Scientist: A methionine on one of the target's helices lies among several aromatic side chains of the binder. The target is an ADF-H domain-containing protein from Mesangiospermae, and the binder is an 89-residue minibinder.

Target sequence: MANAASGMAVNDDCKLKFLELKAKRTYRFIIFKIDEKQKQVVVEKLGEPNLTYDDFSASLPTNECRYAIYDFDFVTEENCQKSKIIFIAWSPDTSRVRSKMLYASSKDRFKRELDGIQVELQATDPTEMGLDVIRGRAN

Starting binder sequence: SPPGSKEERKEVWKEFKRRLFRIFRKAKRKGKLGKEEFLEFKELLREADEFYQKHKGVDLGEPFESFLDGVEFLLEYFPEDIKENEANQ

Predicted complex (target, then binder):
Amino acid sequence: MANAASGMAVNDDCKLKFLELKAKRTYRFIIFKIDEKQKQVVVEKLGEPNLTYDDFSASLPTNECRYAIYDFDFVTEENCQKSKIIFIAWSPDTSRVRSKMLYASSKDRFKRELDGIQVELQATDPTEMGLDVIRGRAN
Amino acid sequence: SPPGSKEERKEVWKEFKRRLFRIFRKAKRKGKLGKEEFLEFKELLREADEFYQKHKGVDLGEPFESFLDGVEFLLEYFPEDIKENEANQ
Repeated sequence: MANAASGMAVNDDCKLKFLELKAKRTYRFIIFKIDEKQKQVVVEKLGEPNLTYDDFSASLPTNECRYAIYDFDFVTEENCQKSKIIFIAWSPDTSRVRSKMLYASSKDRFKRELDGIQVELQATDPTEMGLDVIRGRAN
Repeated sequence: SPPGSKEERKEVWKEFKRRLFRIFRKAKRKGKLGKEEFLEFKELLREADEFYQKHKGVDLGEPFESFLDGVEFLLEYFPEDIKENEANQ
């Protein structure tokens, strides 16, 4: 495990897709996975802008870890339309514990490639990243 | 209820894995596996071994193998801290 202490490398496409989302709001969400064979984080899925939060939630596997970016639109307490870029570390209790550790140890290196994350959530099931949780953290 | 069914044994291993991850997260957050985390780790290993021996590998498979993979990862992640804590026992 050459990168266990430093975390997994990051495939360049991860940053490119994130920048595309940030600059042009091209995607509602991006799902990333660690590819242990290539020893790097890669883009797994891109969510089209018309997709909903429920589409995003359904895209996360029930028994495997992922990282994700979600472009969250909301209305502030002052009735202003705003958006926030949400980073989700998805780590379900049904996933292999080694995988949970690998994702936990790789997270900081990965996040450093994604400049502009505004909210970070750690979730083990959909209730820990529900819209109410996201709204509470976005304000 | 007694830990007799396959489902109940799987739930026990699920809890051992949750404890293992909790120990790892706490140590990672601190930047080291300190004395507290080491003692928690040792107790977890003792309890898991005891449960394994009681059941004599009846449920040898993914739950047990997954737990051991996690233990190996933790040992490899904090090798110097483990040596230090073992020396200070």

How do the two fit together?

Colleague: All the structures and binding effects here come from computation, with nothing measured. That methionine is the target's M101. From the binder's first helix, L20, F21 and F24 surround it, K17 rests on target V97, and K28 lies against target S105. R18 and K28 form salt bridges with target D93 and D108, respectively.

From the binder's third helix, F73 meets target M1, R98, M101 and L102, while Y77 touches target A4 and S105. Binder E62 pairs with target R96, and binder D69 leans on target R98.

Scientist: Take R25Q, in the binder's first helix, where the arginine has no lasting contact with the target. What happens to binding in this mutant?

Colleague: It likely goes up, making this the best design so far. The glutamine has no lasting contact either. The substitution removes a positive charge, but the contacts don't explain the gain.

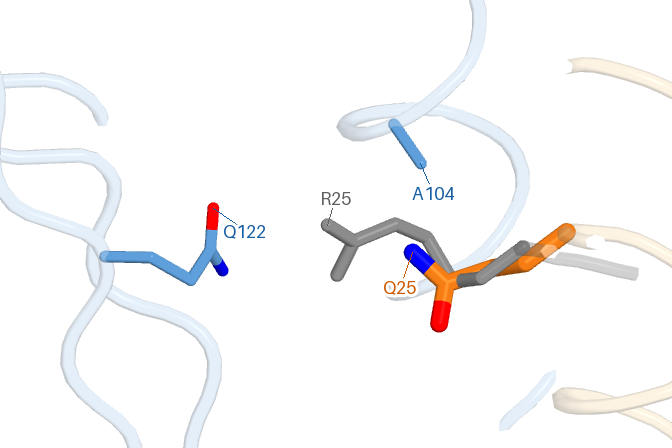
Binder substitution R25Q with target A104 and Q122, showing the old side chain in gray, the new one in orange and target residues in blue. Each close-up shows one of several predicted models, with close polar atoms joined by dashes; the text counts only contacts that most of the models share.

Scientist: Binder L20, on the same helix, sits against target M101. Would you expect L20Y to help the binder engage the target?

Colleague: No, it should hinder engagement severely, so leucine stays. The prediction finds no reliable placement for this mutant. Tyrosine is larger and carries a hydroxyl, and a snug, nonpolar spot beside the methionine may be unable to take it.

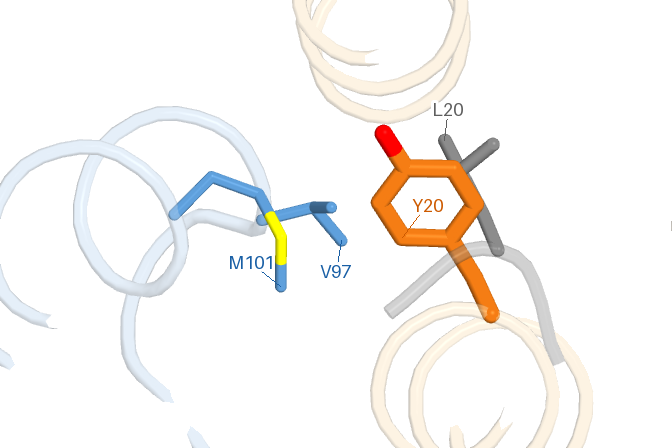
Binder substitution L20Y with target V97 and M101.

Scientist: Binder I23, also in the first helix, makes no consistent contact with the target. How does I23L alter the interaction?

Colleague: The predicted interaction is diminished, and isoleucine is kept. Leucine makes no consistent contact either, but others shift. Binder K17 gains hydrogen bonds to the target backbone at D93 and S95, and binder F24 reaches target A104. Meanwhile, binder K28 and Y77 leave target S105, and binder E62 loses its salt bridge to target R96. Position 23 may influence how the binder's helices sit.

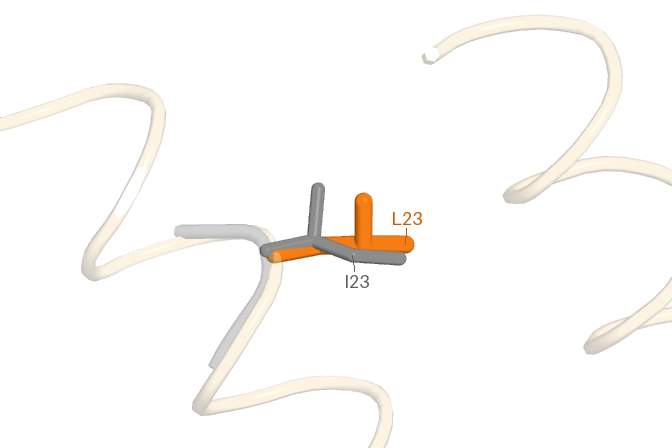
Binder substitution I23L, with no target residue near enough to be drawn.

Scientist: G70, in the binder's third helix, just grazes target V97, R98 and M101. Does G70V confer improved recognition of the target?

Colleague: No, predicted recognition worsens sharply, and glycine remains. No dependable bound structure emerges. Having no side chain, glycine probably lets the binder and target helices approach closely, and a branched valine would wedge them apart.

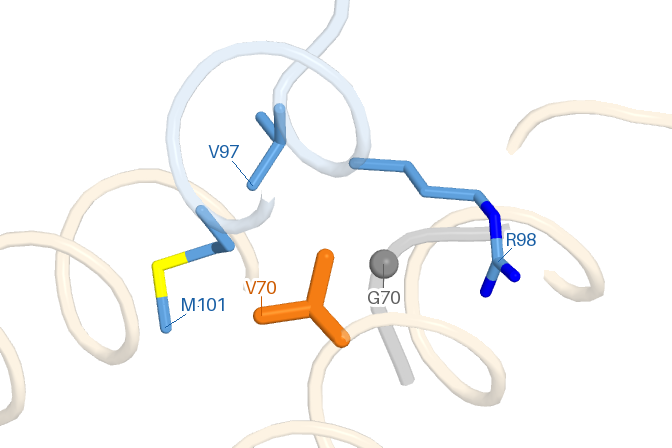
Binder substitution G70V with target V97, R98 and M101.

Scientist: Back in the first helix, binder K17 rests on target V97. What is the expected binding consequence of K17N?

Colleague: Improvement. K17N joins R25Q in the best design so far. Asparagine still touches target V97, and binder F21 now does too, although binder R18 loses its salt bridge with target D93. A shorter, uncharged side chain may let this helix settle better around the valine.

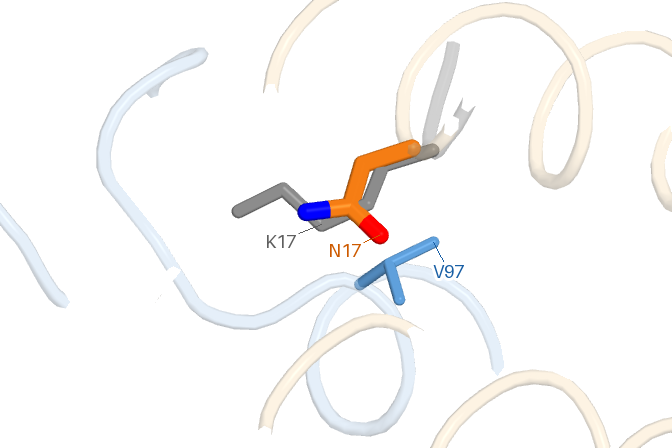
Binder substitution K17N with target V97.

Scientist: Y77, in the binder's third helix, lies against target A4 and S105 and hydrogen-bonds to the A4 backbone. How does Y77F affect the thermodynamic favourability of binding?

Colleague: It is predicted to be about the same, so tyrosine stays. Phenylalanine keeps the contact with target S105 but loses both the bond and the packing at A4, which suggests that these contribute little.

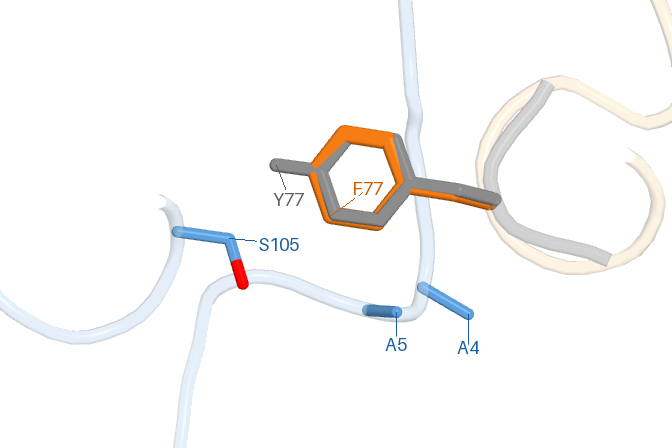
Binder substitution Y77F with target A4, A5 and S105.

Scientist: Binder F21, in the first helix, spreads over target V97, K100, M101 and A104. What happens to binding with F21L?

Colleague: It likely goes down, and phenylalanine is retained. Leucine reaches target V97 and K100 but no longer M101 or A104. Being hydrophobic seems insufficient here, as it probably takes the broad ring to span neighbouring turns of the target helix.

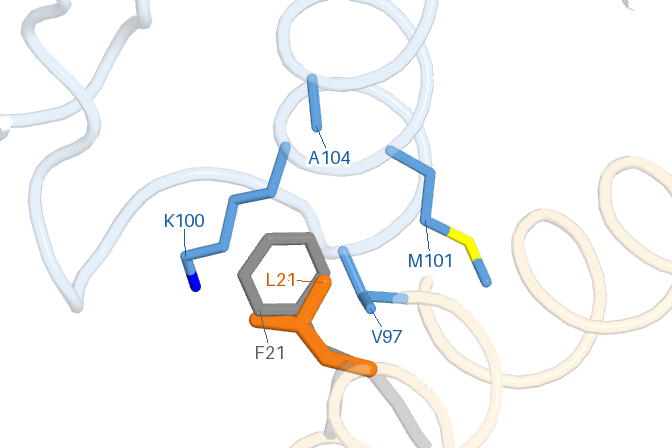
Binder substitution F21L with target V97, K100, M101 and A104.

Scientist: S66, in the binder's third helix, touches target R96 and hydrogen-bonds to the backbone of target V97. Would you expect S66T to help engagement?

Colleague: No, it should hinder it, so serine stays. Threonine still touches target R96 but lacks the hydrogen bond, despite having a hydroxyl. It branches right next to the backbone, which may fit awkwardly in a helix so close to the target.

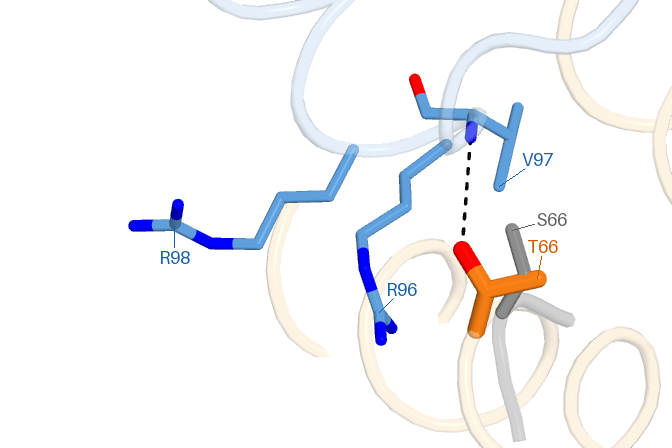
Binder substitution S66T with target R96, V97 and R98.

Scientist: Return to binder G70 and its faint contact with target V97, R98 and M101. How does G70W alter the interaction?

Colleague: The modelled interaction is greatly diminished, and the substitution is dropped. As with valine, the complex cannot be predicted with confidence. The likely reason is that tryptophan's bulky double ring has nowhere to go between the helices.

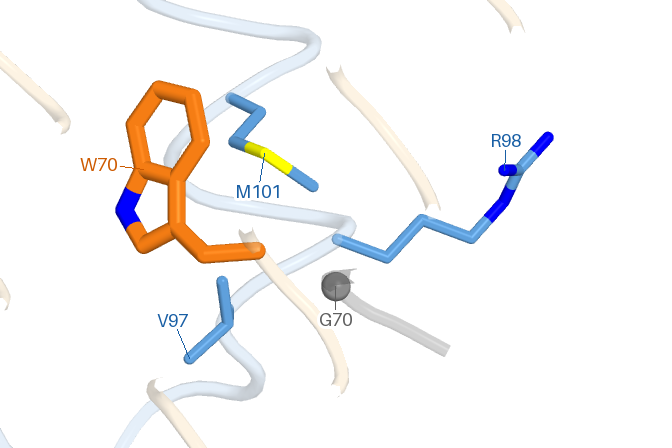
Binder substitution G70W with target V97, R98 and M101.

Scientist: At that same glycine, does G70P improve recognition?

Colleague: No, computed recognition worsens, though less than with valine or tryptophan, and glycine is kept. Proline does nestle against target V97, R98 and M101. However, binder F21 leaves target A104, binder S66 loses its bond to target V97, and binder D69 loses a salt bridge with target R96. Even this compact ring seems to disturb the surrounding fit, and proline may also distort the helix.

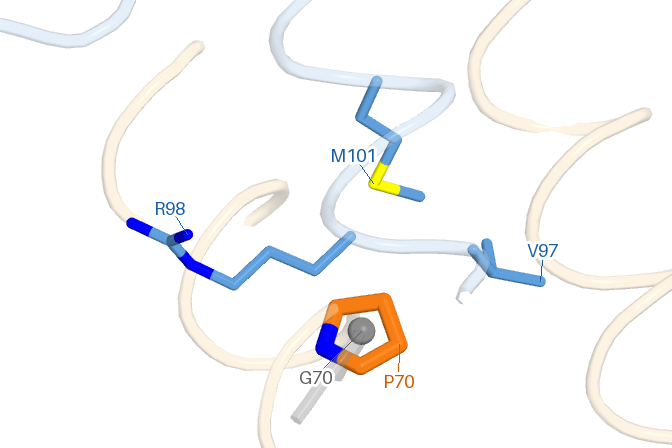
Binder substitution G70P with target V97, R98 and M101.

Scientist: In the best design so far, K28 of the binder's first helix lies against target A104 and S105. Give me a verdict on the predicted effect of K28L on binding.

Colleague: Improvement. It is carried forward, giving R25Q/K17N/K28L. Leucine keeps the same target partners, while binder F24 gains contact with target S105 and binder L74 with target M101. A nonpolar side chain plausibly suits the small alanine and serine because it can cover them without drawing a charge out of water, letting the nearby packing tighten.

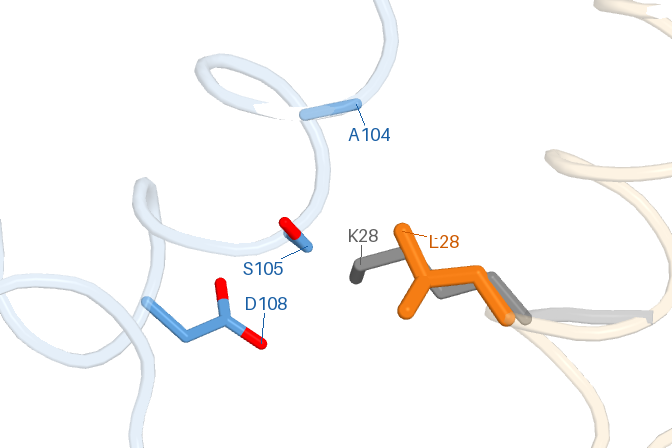
Binder substitution K28L with target A104, S105 and D108.

Scientist: Binder Y77 now touches only target S105. How is the thermodynamic favourability of binding affected by Y77Q?

Colleague: It is essentially unaffected in the prediction, so the substitution is not adopted. Glutamine gives up target S105, and its backbone hydrogen-bonds to that of target A4. Binder E80 also gains a backbone hydrogen bond with target N3. These changes may offset each other, or each may matter little.

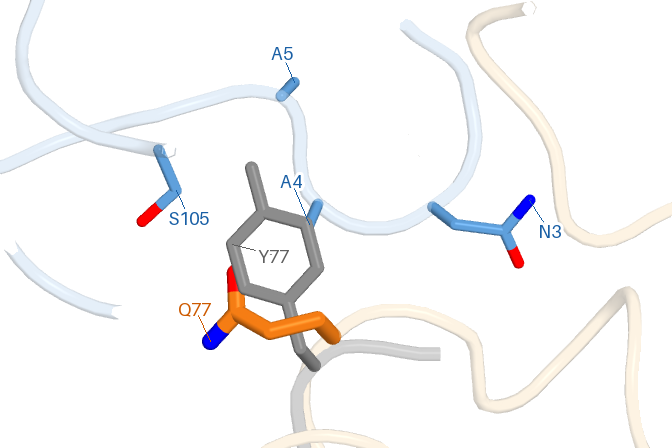
Binder substitution Y77Q with target N3, A4, A5 and S105.

Scientist: With binder L28 in place and that tyrosine resting on target S105, what happens to binding in the Y77F mutant?

Colleague: It likely stays put, and tyrosine again remains. This time phenylalanine touches target N3 and A4 as well as S105. The hydroxyl appears dispensable, and extra contact with the target's N-terminal loop brings no evident benefit.

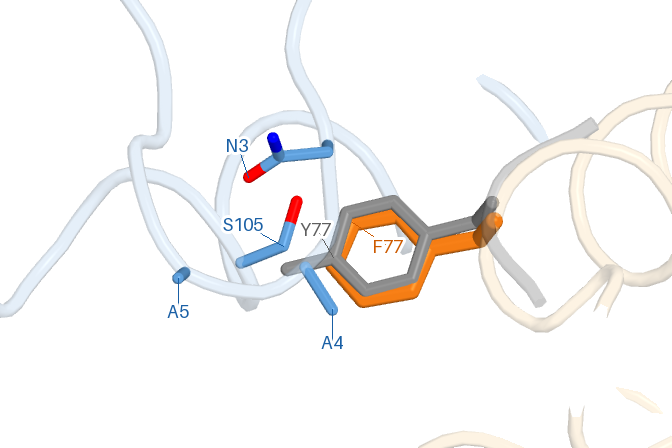
Binder substitution Y77F with target N3, A4, A5 and S105.

Scientist: F67, in the binder's third helix, only brushes target V97. Would you expect F67W to help the binder engage?

Colleague: No, predicted engagement seems unaffected, and phenylalanine stays. Tryptophan makes no persistent contact with the target, so its extra bulk is probably accommodated away from the interface.

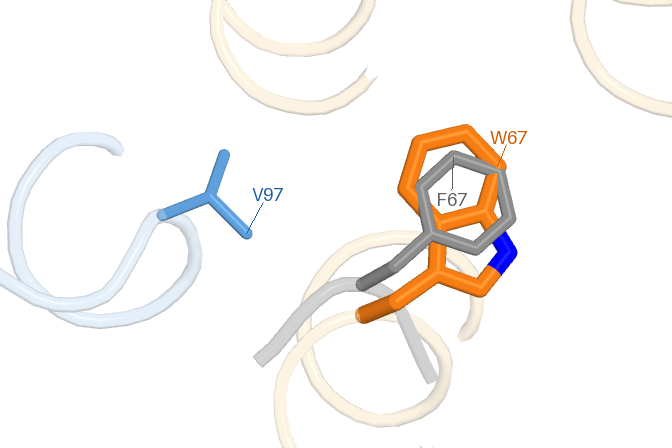
Binder substitution F67W with target V97.

Scientist: Binder N17, in the first helix, sits against target V97. Tell me how N17I alters the interaction.

Colleague: The interaction is expected to weaken, so asparagine is kept. Isoleucine touches the same valine, and the contacts offer no explanation. Since asparagine ranks above both lysine and isoleucine, this position may prefer a small, neutral, polar side chain, even beside a hydrophobic partner.

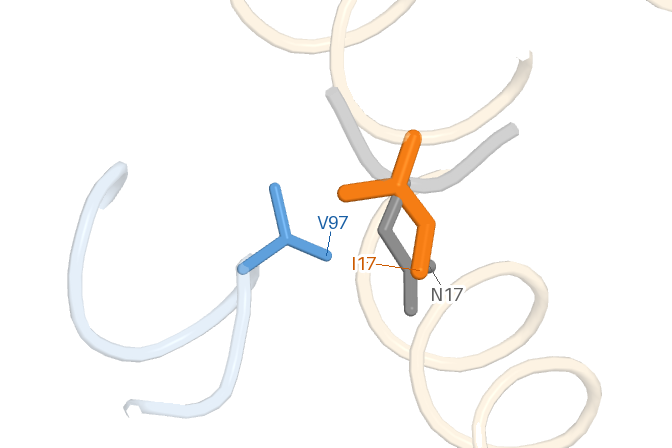
Binder substitution N17I with target V97.

Scientist: Binder S66 still hydrogen-bonds to the backbone of target V97. Does S66E confer better recognition?

Colleague: No, modelled recognition is about the same, and serine remains. Glutamate trades that bond for contact with target R96. Binder F21 also slips off target V97, and binder E62 loses its salt bridge to target R96. The serine's hydrogen bond thus looks replaceable, so its loss alone probably doesn't account for the threonine result.

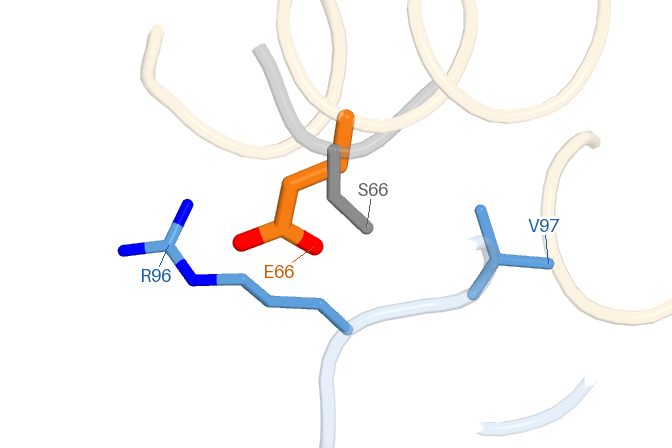
Binder substitution S66E with target R96 and V97.

Scientist: And, what is the computed binding consequence of S66D, at the same serine?

Colleague: None. The best design so far is unchanged. Aspartate lies against target R96 and forms a salt bridge with it, while the backbone bond and binder F21's contact with target V97 disappear. The new charge pair may simply compensate for those losses.

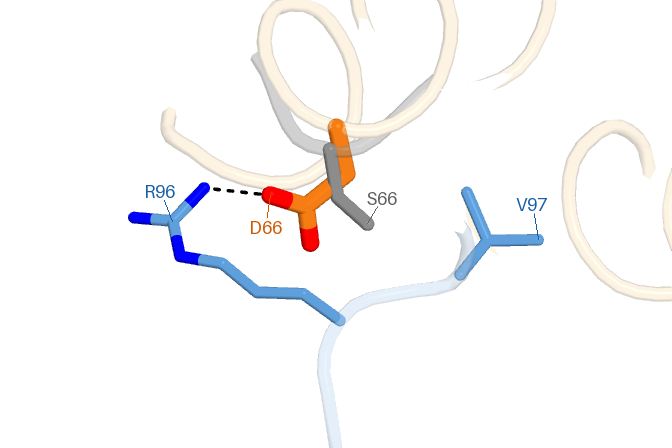
Binder substitution S66D with target R96 and V97.

Scientist: E62, in the binder's third helix, forms a salt bridge with target R96. What does E62Y do to the thermodynamic favourability of binding?

Colleague: It should be roughly unaffected, so glutamate stays. Tyrosine rests on target R96 and hydrogen-bonds to the target backbone at T94 and R96. Those contacts appear to be worth about as much as the salt bridge they replace.

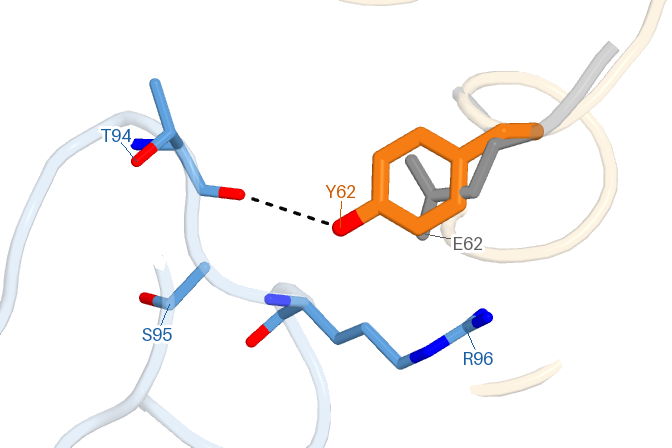
Binder substitution E62Y with target T94, S95 and R96.

Scientist: Which design ranks highest overall?

Colleague: The R25Q/K17N/K28L mutant. Its predicted binding is far better than that of the starting design, and its interface is modelled with confidence. The salt bridge between binder R18 and target D93 is present again in this structure.

Final binder sequence: SPPGSKEERKEVWKEFNRRLFRIFQKALRKGKLGKEEFLEFKELLREADEFYQKHKGVDLGEPFESFLDGVEFLLEYFPEDIKENEANQ

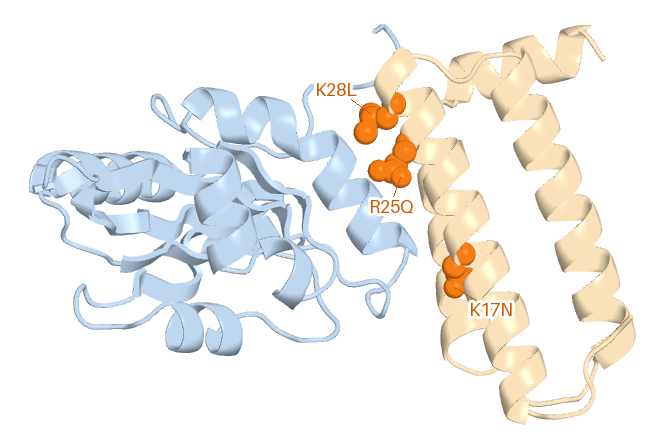
The whole final complex, with the target in pale blue, the binder in pale orange and the side chains that differ from the start as orange spheres.

Scientist: So what does this target want from a binder?

Colleague: The predictions favour a close-fitting hydrophobic face along the target helix from V97 to S105. Binder L20, F21, F24, F73 and L74 gather around target M101, although the roles of the last three are inferred from contacts alone. In the binder, leucine is preferred to tyrosine at 20, phenylalanine to leucine at 21, and leucine to lysine at 28. Position 70 does best as glycine, apparently because the helices need to approach closely. Asparagine at 17, isoleucine at 23 and glutamine at 25 are also favoured, for less clear reasons.

Toward the target's loops there is more freedom. Binder position 62 accepts glutamate or tyrosine, 66 accepts serine or an acidic residue, and 77 accepts tyrosine, phenylalanine or glutamine. New contacts there don't by themselves improve predicted binding. What the predictions discourage is threonine at 66, isoleucine at 17, losing the ring at 21, proline at 70 and, most strongly, added bulk at 20 or 70, where the binder meets the target's methionine.